# Sequence edits in a nanobody designed against [ribosomal protein bS18]-alanine N-acetyltransferase

The surface covered by this nanobody combines helix, strand and loop segments of [ribosomal protein bS18]-alanine N-acetyltransferase from Alphaproteobacteria, with charged side chains lying among aromatic and aliphatic ones. All structures and binding outcomes described here are computed, and none has been measured.

Target sequence: MVNVYPFNIDTAPYAALERIHGLCFTESWDEDTFEAMLTVYGTYGVAITINEALEGFVLYRQPFDDAEILTICVNPKKENQGYGSRLIKSMLHYLKKPGKCFLEVSPKNTYAVKLYEKFHFKIIHTRKDYYEIGLDAYVMMRDI

Starting nanobody sequence: EVQLVESGGGLVQAGGSLRLSCVASGIGQLGNFLAWYRQPPGNERDWVATITFISTDYADSVKGRFTVSRDNAKNTLYLQMNSLEPEDTATYYCWDAGRNIWGQGTLVTVSS

In silico complex, binder last:
Amino acid sequence: MVNVYPFNIDTAPYAALERIHGLCFTESWDEDTFEAMLTVYGTYGVAITINEALEGFVLYRQPFDDAEILTICVNPKKENQGYGSRLIKSMLHYLKKPGKCFLEVSPKNTYAVKLYEKFHFKIIHTRKDYYEIGLDAYVMMRDI
Amino acid sequence: EVQLVESGGGLVQAGGSLRLSCVASGIGQLGNFLAWYRQPPGNERDWVATITFISTDYADSVKGRFTVSRDNAKNTLYLQMNSLEPEDTATYYCWDAGRNIWGQGTLVTVSS
Repeated sequence: MVNVYPFNIDTAPYAALERIHGLCFTESWDEDTFEAMLTVYGTYGVAITINEALEGFVLYRQPFDDAEILTICVNPKKENQGYGSRLIKSMLHYLKKPGKCFLEVSPKNTYAVKLYEKFHFKIIHTRKDYYEIGLDAYVMMRDI
Repeated sequence: EVQLVESGGGLVQAGGSLRLSCVASGIGQLGNFLAWYRQPPGNERDWVATITFISTDYADSVKGRFTVSRDNAKNTLYLQMNSLEPEDTATYYCWDAGRNIWGQGTLVTVSS
């Protein structure tokens, strides 16, 4: 059974967030990092569970009109099953309108870039060598 | 490998000003989600200010007195602290949230 639900600093499944983020990224975030981020005003998340197990999430901020995606993760073994789309769709449903939503993503993460493009994000800038020499970041944006 | 180094701390009289710097070194750039935290002597680490792509935000205790800014050309994050009070005495840390890296801290002591 697939379930999609919002979370905040008080309801976040911290251990599961750390686990999934560690599967997705080499430089992953621990529970204390997620708590520190959720302490910042306007920070929320959306989780997706399969049979009550966390399999993905998105962490975002909307302190006022504009929003930013801080990270999105789906368990790599569960990719290409529409879960990333469900996370983005649910997050966009929770955003206050009107506004603009921003994010950063590696050009090498072609699945995430295509996912964002499906939801009408467009590349507006490239930050050269952002992660390291030769590893840029796209800045993408859409209207809310 | 990116490292963060804070500087600019020191002893200052109440009512005075300091500017803290946090310089990224190594082959990367400062991220888009940066923050200052402080740890008063014998207390927990408290959030001070955040600068992101979309906003700057401040703890109520420092609003109007502190200003966070960044200079991407110098790969540096700043905290301008004005109208300092003894309660601002703390070790100040910068944080690059996306990379989850912290500086080692710089001590600010505000005397009455």

Residues are numbered sequentially along each chain, not by an antibody scheme. In the starting model, CDR1 runs along target residues R127 to I133, CDR2 covers the region around target R61 and E68, and CDR3 reaches target W29 and the helix bearing T33, A36 and M37. Each variant carries edits chosen by a script and is compared with the parent sequence, meaning the best design up to that point.

(1) F33Y, in CDR1, is predicted to diminish binding. Binder F33 rests against target V40, R61 and L70, whereas the tyrosine variant cannot be placed on the target with confidence. The added hydroxyl may be hard to accommodate beside valine and leucine, although there are no reliable new contacts to confirm this. The starting design remains the parent sequence.

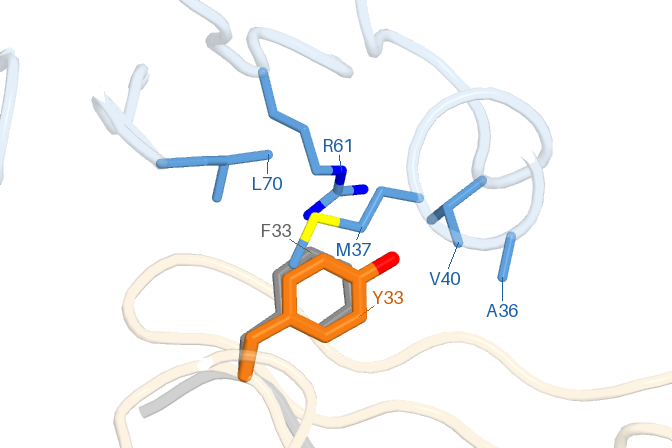
The F33Y edit, with the old side chain in gray, the new one in orange, and target residues including V40, R61 and L70 in blue. Only one of the repeated predictions is pictured each time, with dashes for its possible hydrogen bonds; the description keeps to bonds found in a majority of the models.

(2) With S55R in CDR2 and A97I in CDR3, predicted binding is greatly reduced. In the parent sequence, S55 hydrogen-bonds to target R61, and A97 only grazes target W29 and M37. The variant gives no dependable model of the complex. Placing one arginine near another is a plausible liability, but this variant cannot separate that from the extra bulk of isoleucine. Neither edit is kept.

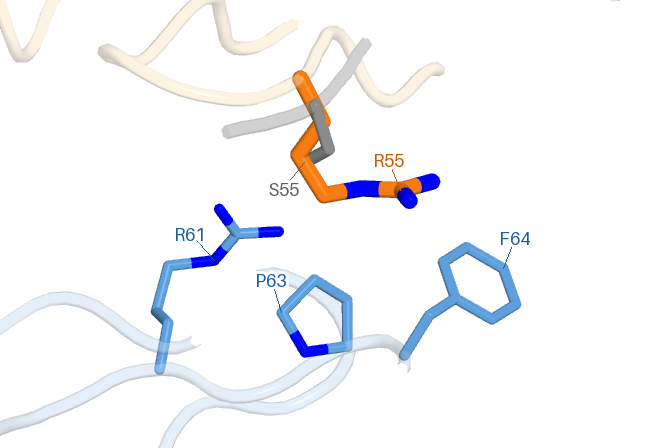
S55R shown with target R61, P63 and F64.

(3) The combination of Q29T in CDR1 and F53Y in CDR2 is predicted to be neutral. Binder Q29 hydrogen-bonds to target R127 and the backbones of K128 and Y130, while the shorter threonine makes only marginal contact with this segment. Binder Y53 retains the packing against target V139 but not F102. Elsewhere, binder W95 gains contact with target T33, and binder I27 loses contact with target E132. The contacts do not explain why the lost hydrogen bonds cost so little. The parent sequence stands.

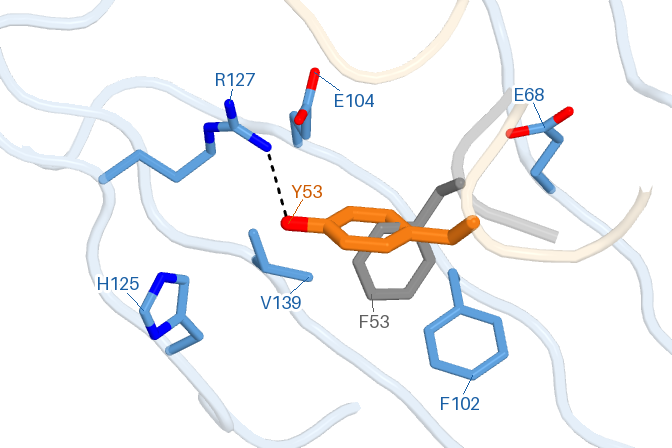
F53Y among target residues including F102, R127 and V139.

(4) G98F, in CDR3, is predicted to boost binding. The glycine offers a backbone hydrogen bond to target W29. Phenylalanine preserves that bond and adds packing against target W29 and L70. The gain probably comes from covering nonpolar surface that glycine, with no side chain, cannot reach. G98F is carried forward.

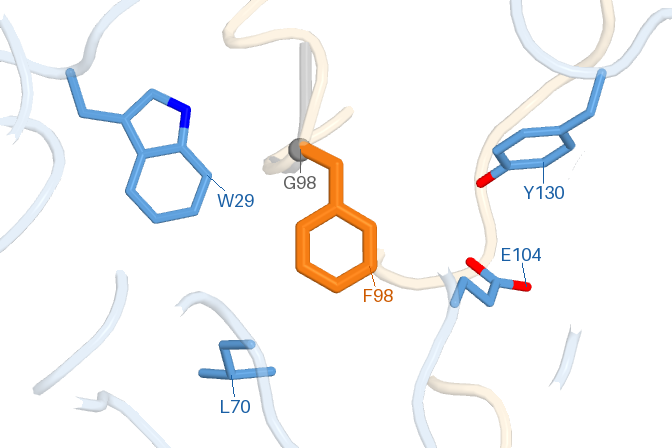
G98F with target W29, L70, E104 and Y130.

(5) G31R, in CDR1, greatly improves predicted binding. Where glycine merely brushes target Y130, arginine forms a salt bridge with target E27, hydrogen-bonds to Y130 and lies against Y130 and Y131. Arginine appears well suited here because its long chain and flat, charged tip can engage aromatic rings and an acid together. Nearby packing also shifts, with binder Q29 settling against target Y130 and binder F33 exchanging target R61 for M37. G31R joins G98F in the parent sequence.

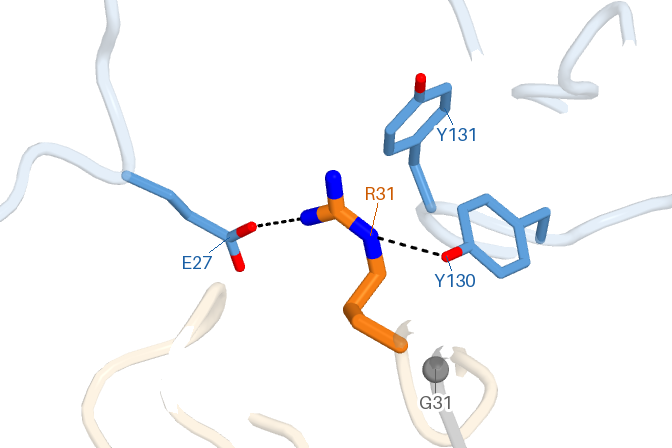
G31R beside target E27, Y130 and Y131.

(6) Pairing the reversion R31G with I54V in CDR2 is predicted to be strongly deleterious. The arginine's interactions with target E27, Y130 and Y131 give way to a faint contact with Y130, and binder R99 also loses its salt bridge to E27 and its hydrogen bond to the Y131 backbone. Binder V54 keeps the isoleucine's contacts with target P63, D66, A67 and E68 and adds F102. Given variant 5, the reversion is the likelier cause. Both edits are discarded.

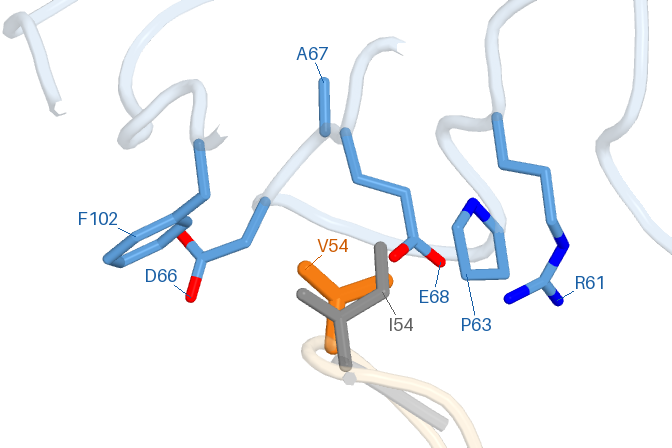
I54V with target residues including P63, D66, A67, E68 and F102.

(7) S55R alone is predicted to diminish binding sharply. The serine's hydrogen bond to target R61 is replaced by packing against P63. Binder R31 and R99 both lose their salt bridges to target E27, while binder D57 trades a hydrogen bond to the target Y41 backbone for a salt bridge with R61. A bulky cation near R61 seems to disturb the interface well beyond its own site, which could also account for variant 2. Serine is retained.

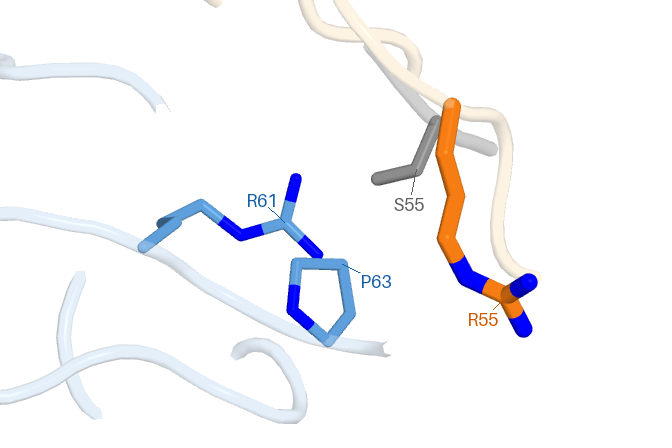
S55R next to target R61 and P63.

(8) F33H leaves predicted binding greatly reduced. Phenylalanine packs against target M37, V40 and L70, and the smaller, more polar histidine reaches M37 and V40 but not L70. Together with variant 1, this suggests that the patch prefers a fully nonpolar ring and that aromatic character alone is insufficient. The edit is dropped.

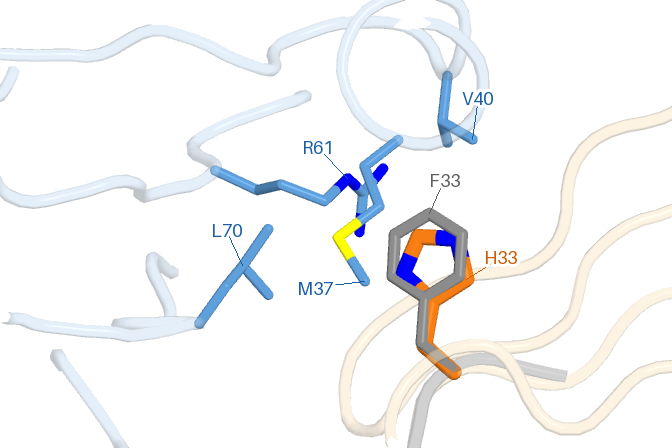
F33H with target M37, V40, R61 and L70.

(9) With I54V on its own, predicted binding is essentially unchanged. Valine, shorter by a methylene group, gives up target A67 but still meets P63, D66 and E68. Either branched aliphatic residue appears adequate here, which supports attributing the loss in variant 6 to R31G. The parent sequence stays as it is.

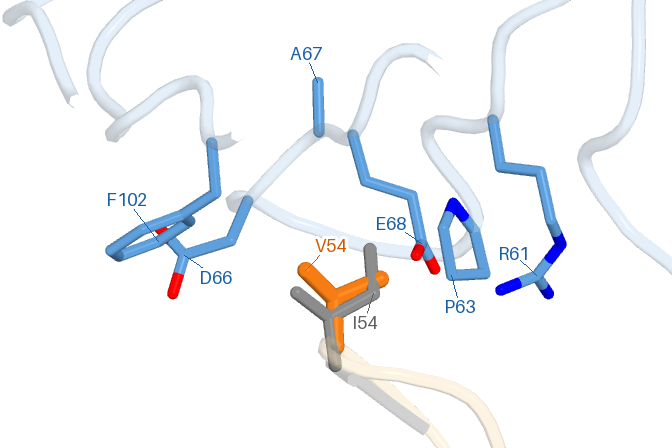
I54V and target residues including P63, D66, A67 and E68.

(10) I54V together with D57E, both in CDR2, is predicted to be beneficial. Binder D57 hydrogen-bonds to the backbone of target Y41, whereas the longer glutamate packs against V40 and Y41 and forms a salt bridge with R61. Binder V54 keeps the isoleucine's packing partners and adds a backbone hydrogen bond to target E68. Binder S55 also gains contact with target P63, and binder N100 loses its hydrogen bond to target T33. Because I54V alone is neutral, the gain probably arises from D57E or its combination with valine; D57E is not tested separately. Both edits enter the parent sequence.

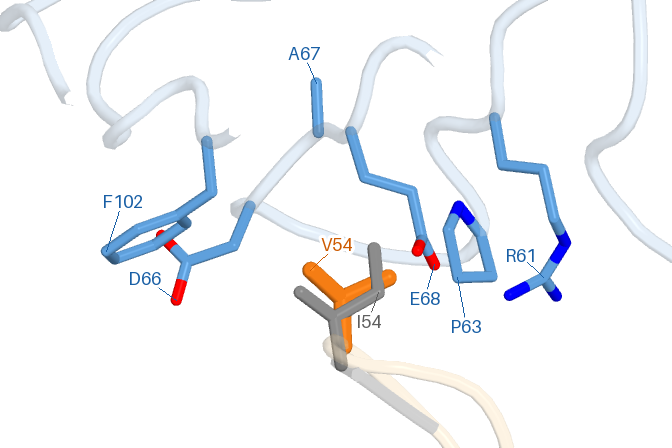
I54V in view of target residues including R61, P63 and E68.

(11) S55P is predicted to be highly deleterious. Serine hydrogen-bonds to target R61 and rests on P63, but proline only skims D66. Despite some new packing elsewhere, binder N32 loses its hydrogen bonds to target E104 and R127, and binder I27 loses its backbone bond to target I133. Proline lacks a hydroxyl and restricts the backbone, so it may reshape CDR2 and shift how CDR1 sits. The edit is not kept.

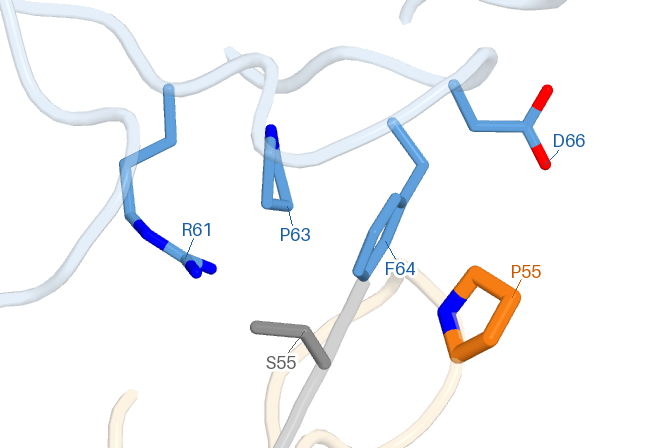
S55P with target R61, P63, F64 and D66.

(12) F53Y, now as a single edit, leaves predicted binding about the same. Both residues make a backbone hydrogen bond to target E68 and pack against F102 and V139. The ring probably supplies what matters, and a hydroxyl is tolerated here, in contrast to binder position 33. The parent sequence keeps F53.

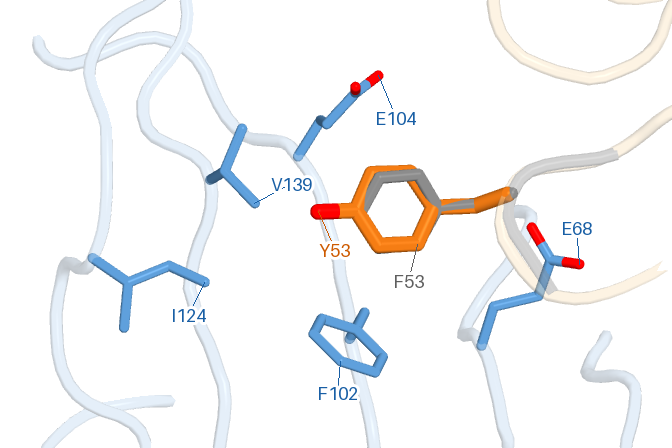
F53Y near target residues including E68, F102 and V139.

(13) I27K, in CDR1, is predicted to be neutral. Lysine loses the isoleucine's packing against target E132 but preserves both the contact with I133 and the backbone-to-backbone hydrogen bond to it. No salt bridge with E132 appears, so placing a positive charge near an acid does not guarantee a pairing. The edit is not adopted.

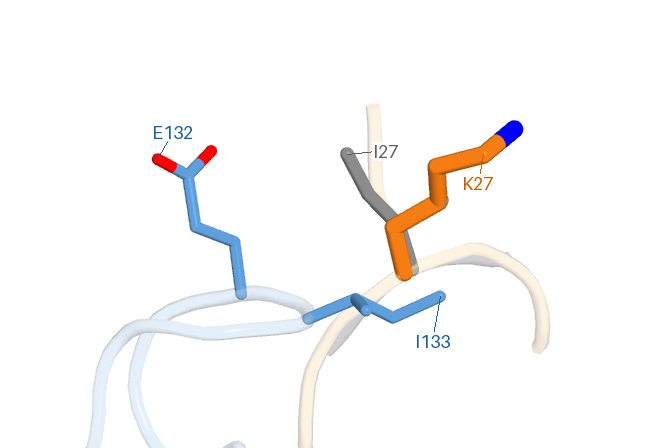
I27K alongside target E132 and I133.

(14) Predicted binding falls steeply when R31G is combined with S55A. Binder R31, which in this parent sequence hydrogen-bonds to target Y130 and packs against Y130 and Y131, gives way to a glycine that scarcely reaches Y130. Alanine at binder position 55 contacts target P63 and F64 but cannot make the serine's hydrogen bond to R61. The salt bridge from binder R99 to target E27 and the backbone bond from binder I27 to target I133 also disappear. Earlier variants suggest that R31G could suffice for the loss, leaving the effect of S55A unresolved. Neither edit is carried forward.

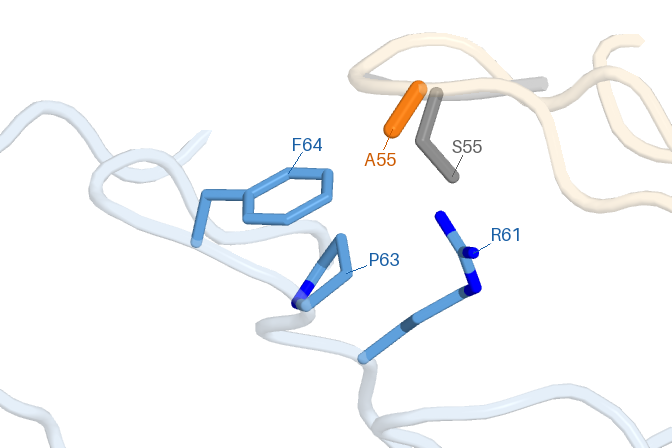
S55A with target R61, P63 and F64.

(15) For I27V, predicted binding is effectively unchanged. Valine still touches target I133, but lacks the isoleucine's backbone hydrogen bond to it and the packing against E132. Taken with variant 13, this suggests that these contacts contribute little. The parent sequence is retained.

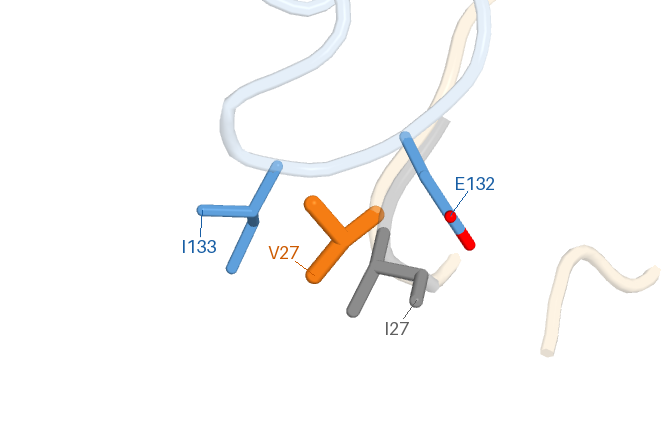
I27V shown with target E132 and I133.

The best design overall is variant 10, which carries G31R, I54V, D57E and G98F. Its predicted binding is greatly improved over the start, and its interface is modelled with confidence.

Final sequence: EVQLVESGGGLVQAGGSLRLSCVASGIGQLRNFLAWYRQPPGNERDWVATITFVSTEYADSVKGRFTVSRDNAKNTLYLQMNSLEPEDTATYYCWDAFRNIWGQGTLVTVSS

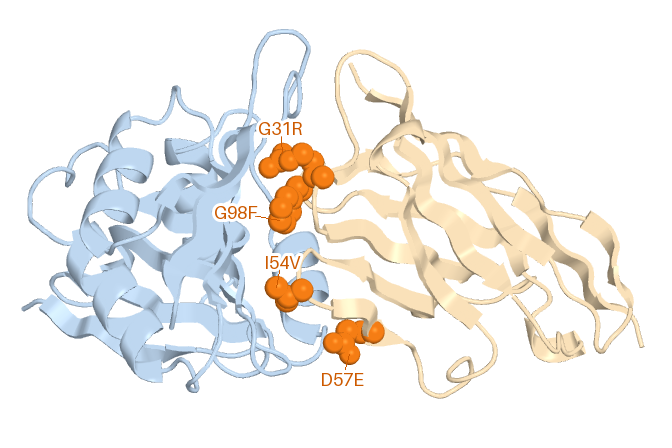
The final complex, with the target in pale blue, the binder in pale orange, and the side chains that differ from the start as orange spheres.

Against this target, the predictions favor arginine at binder position 31, lying against target Y130 and Y131, and phenylalanine at positions 33 and 98, covering the nonpolar surface formed by target W29, M37, V40 and L70. Around target R61, they favor a small hydrogen-bonding serine at binder position 55 and glutamate at 57, accompanied by valine at 54. Binder N32, T52 and R99 supply further polar contacts in the model, though no variant tests them. Position 53 accepts phenylalanine or tyrosine, and position 27 tolerates isoleucine, valine or lysine. The predictions disfavor glycine at 31, a more polar ring at 33, and arginine or proline at 55.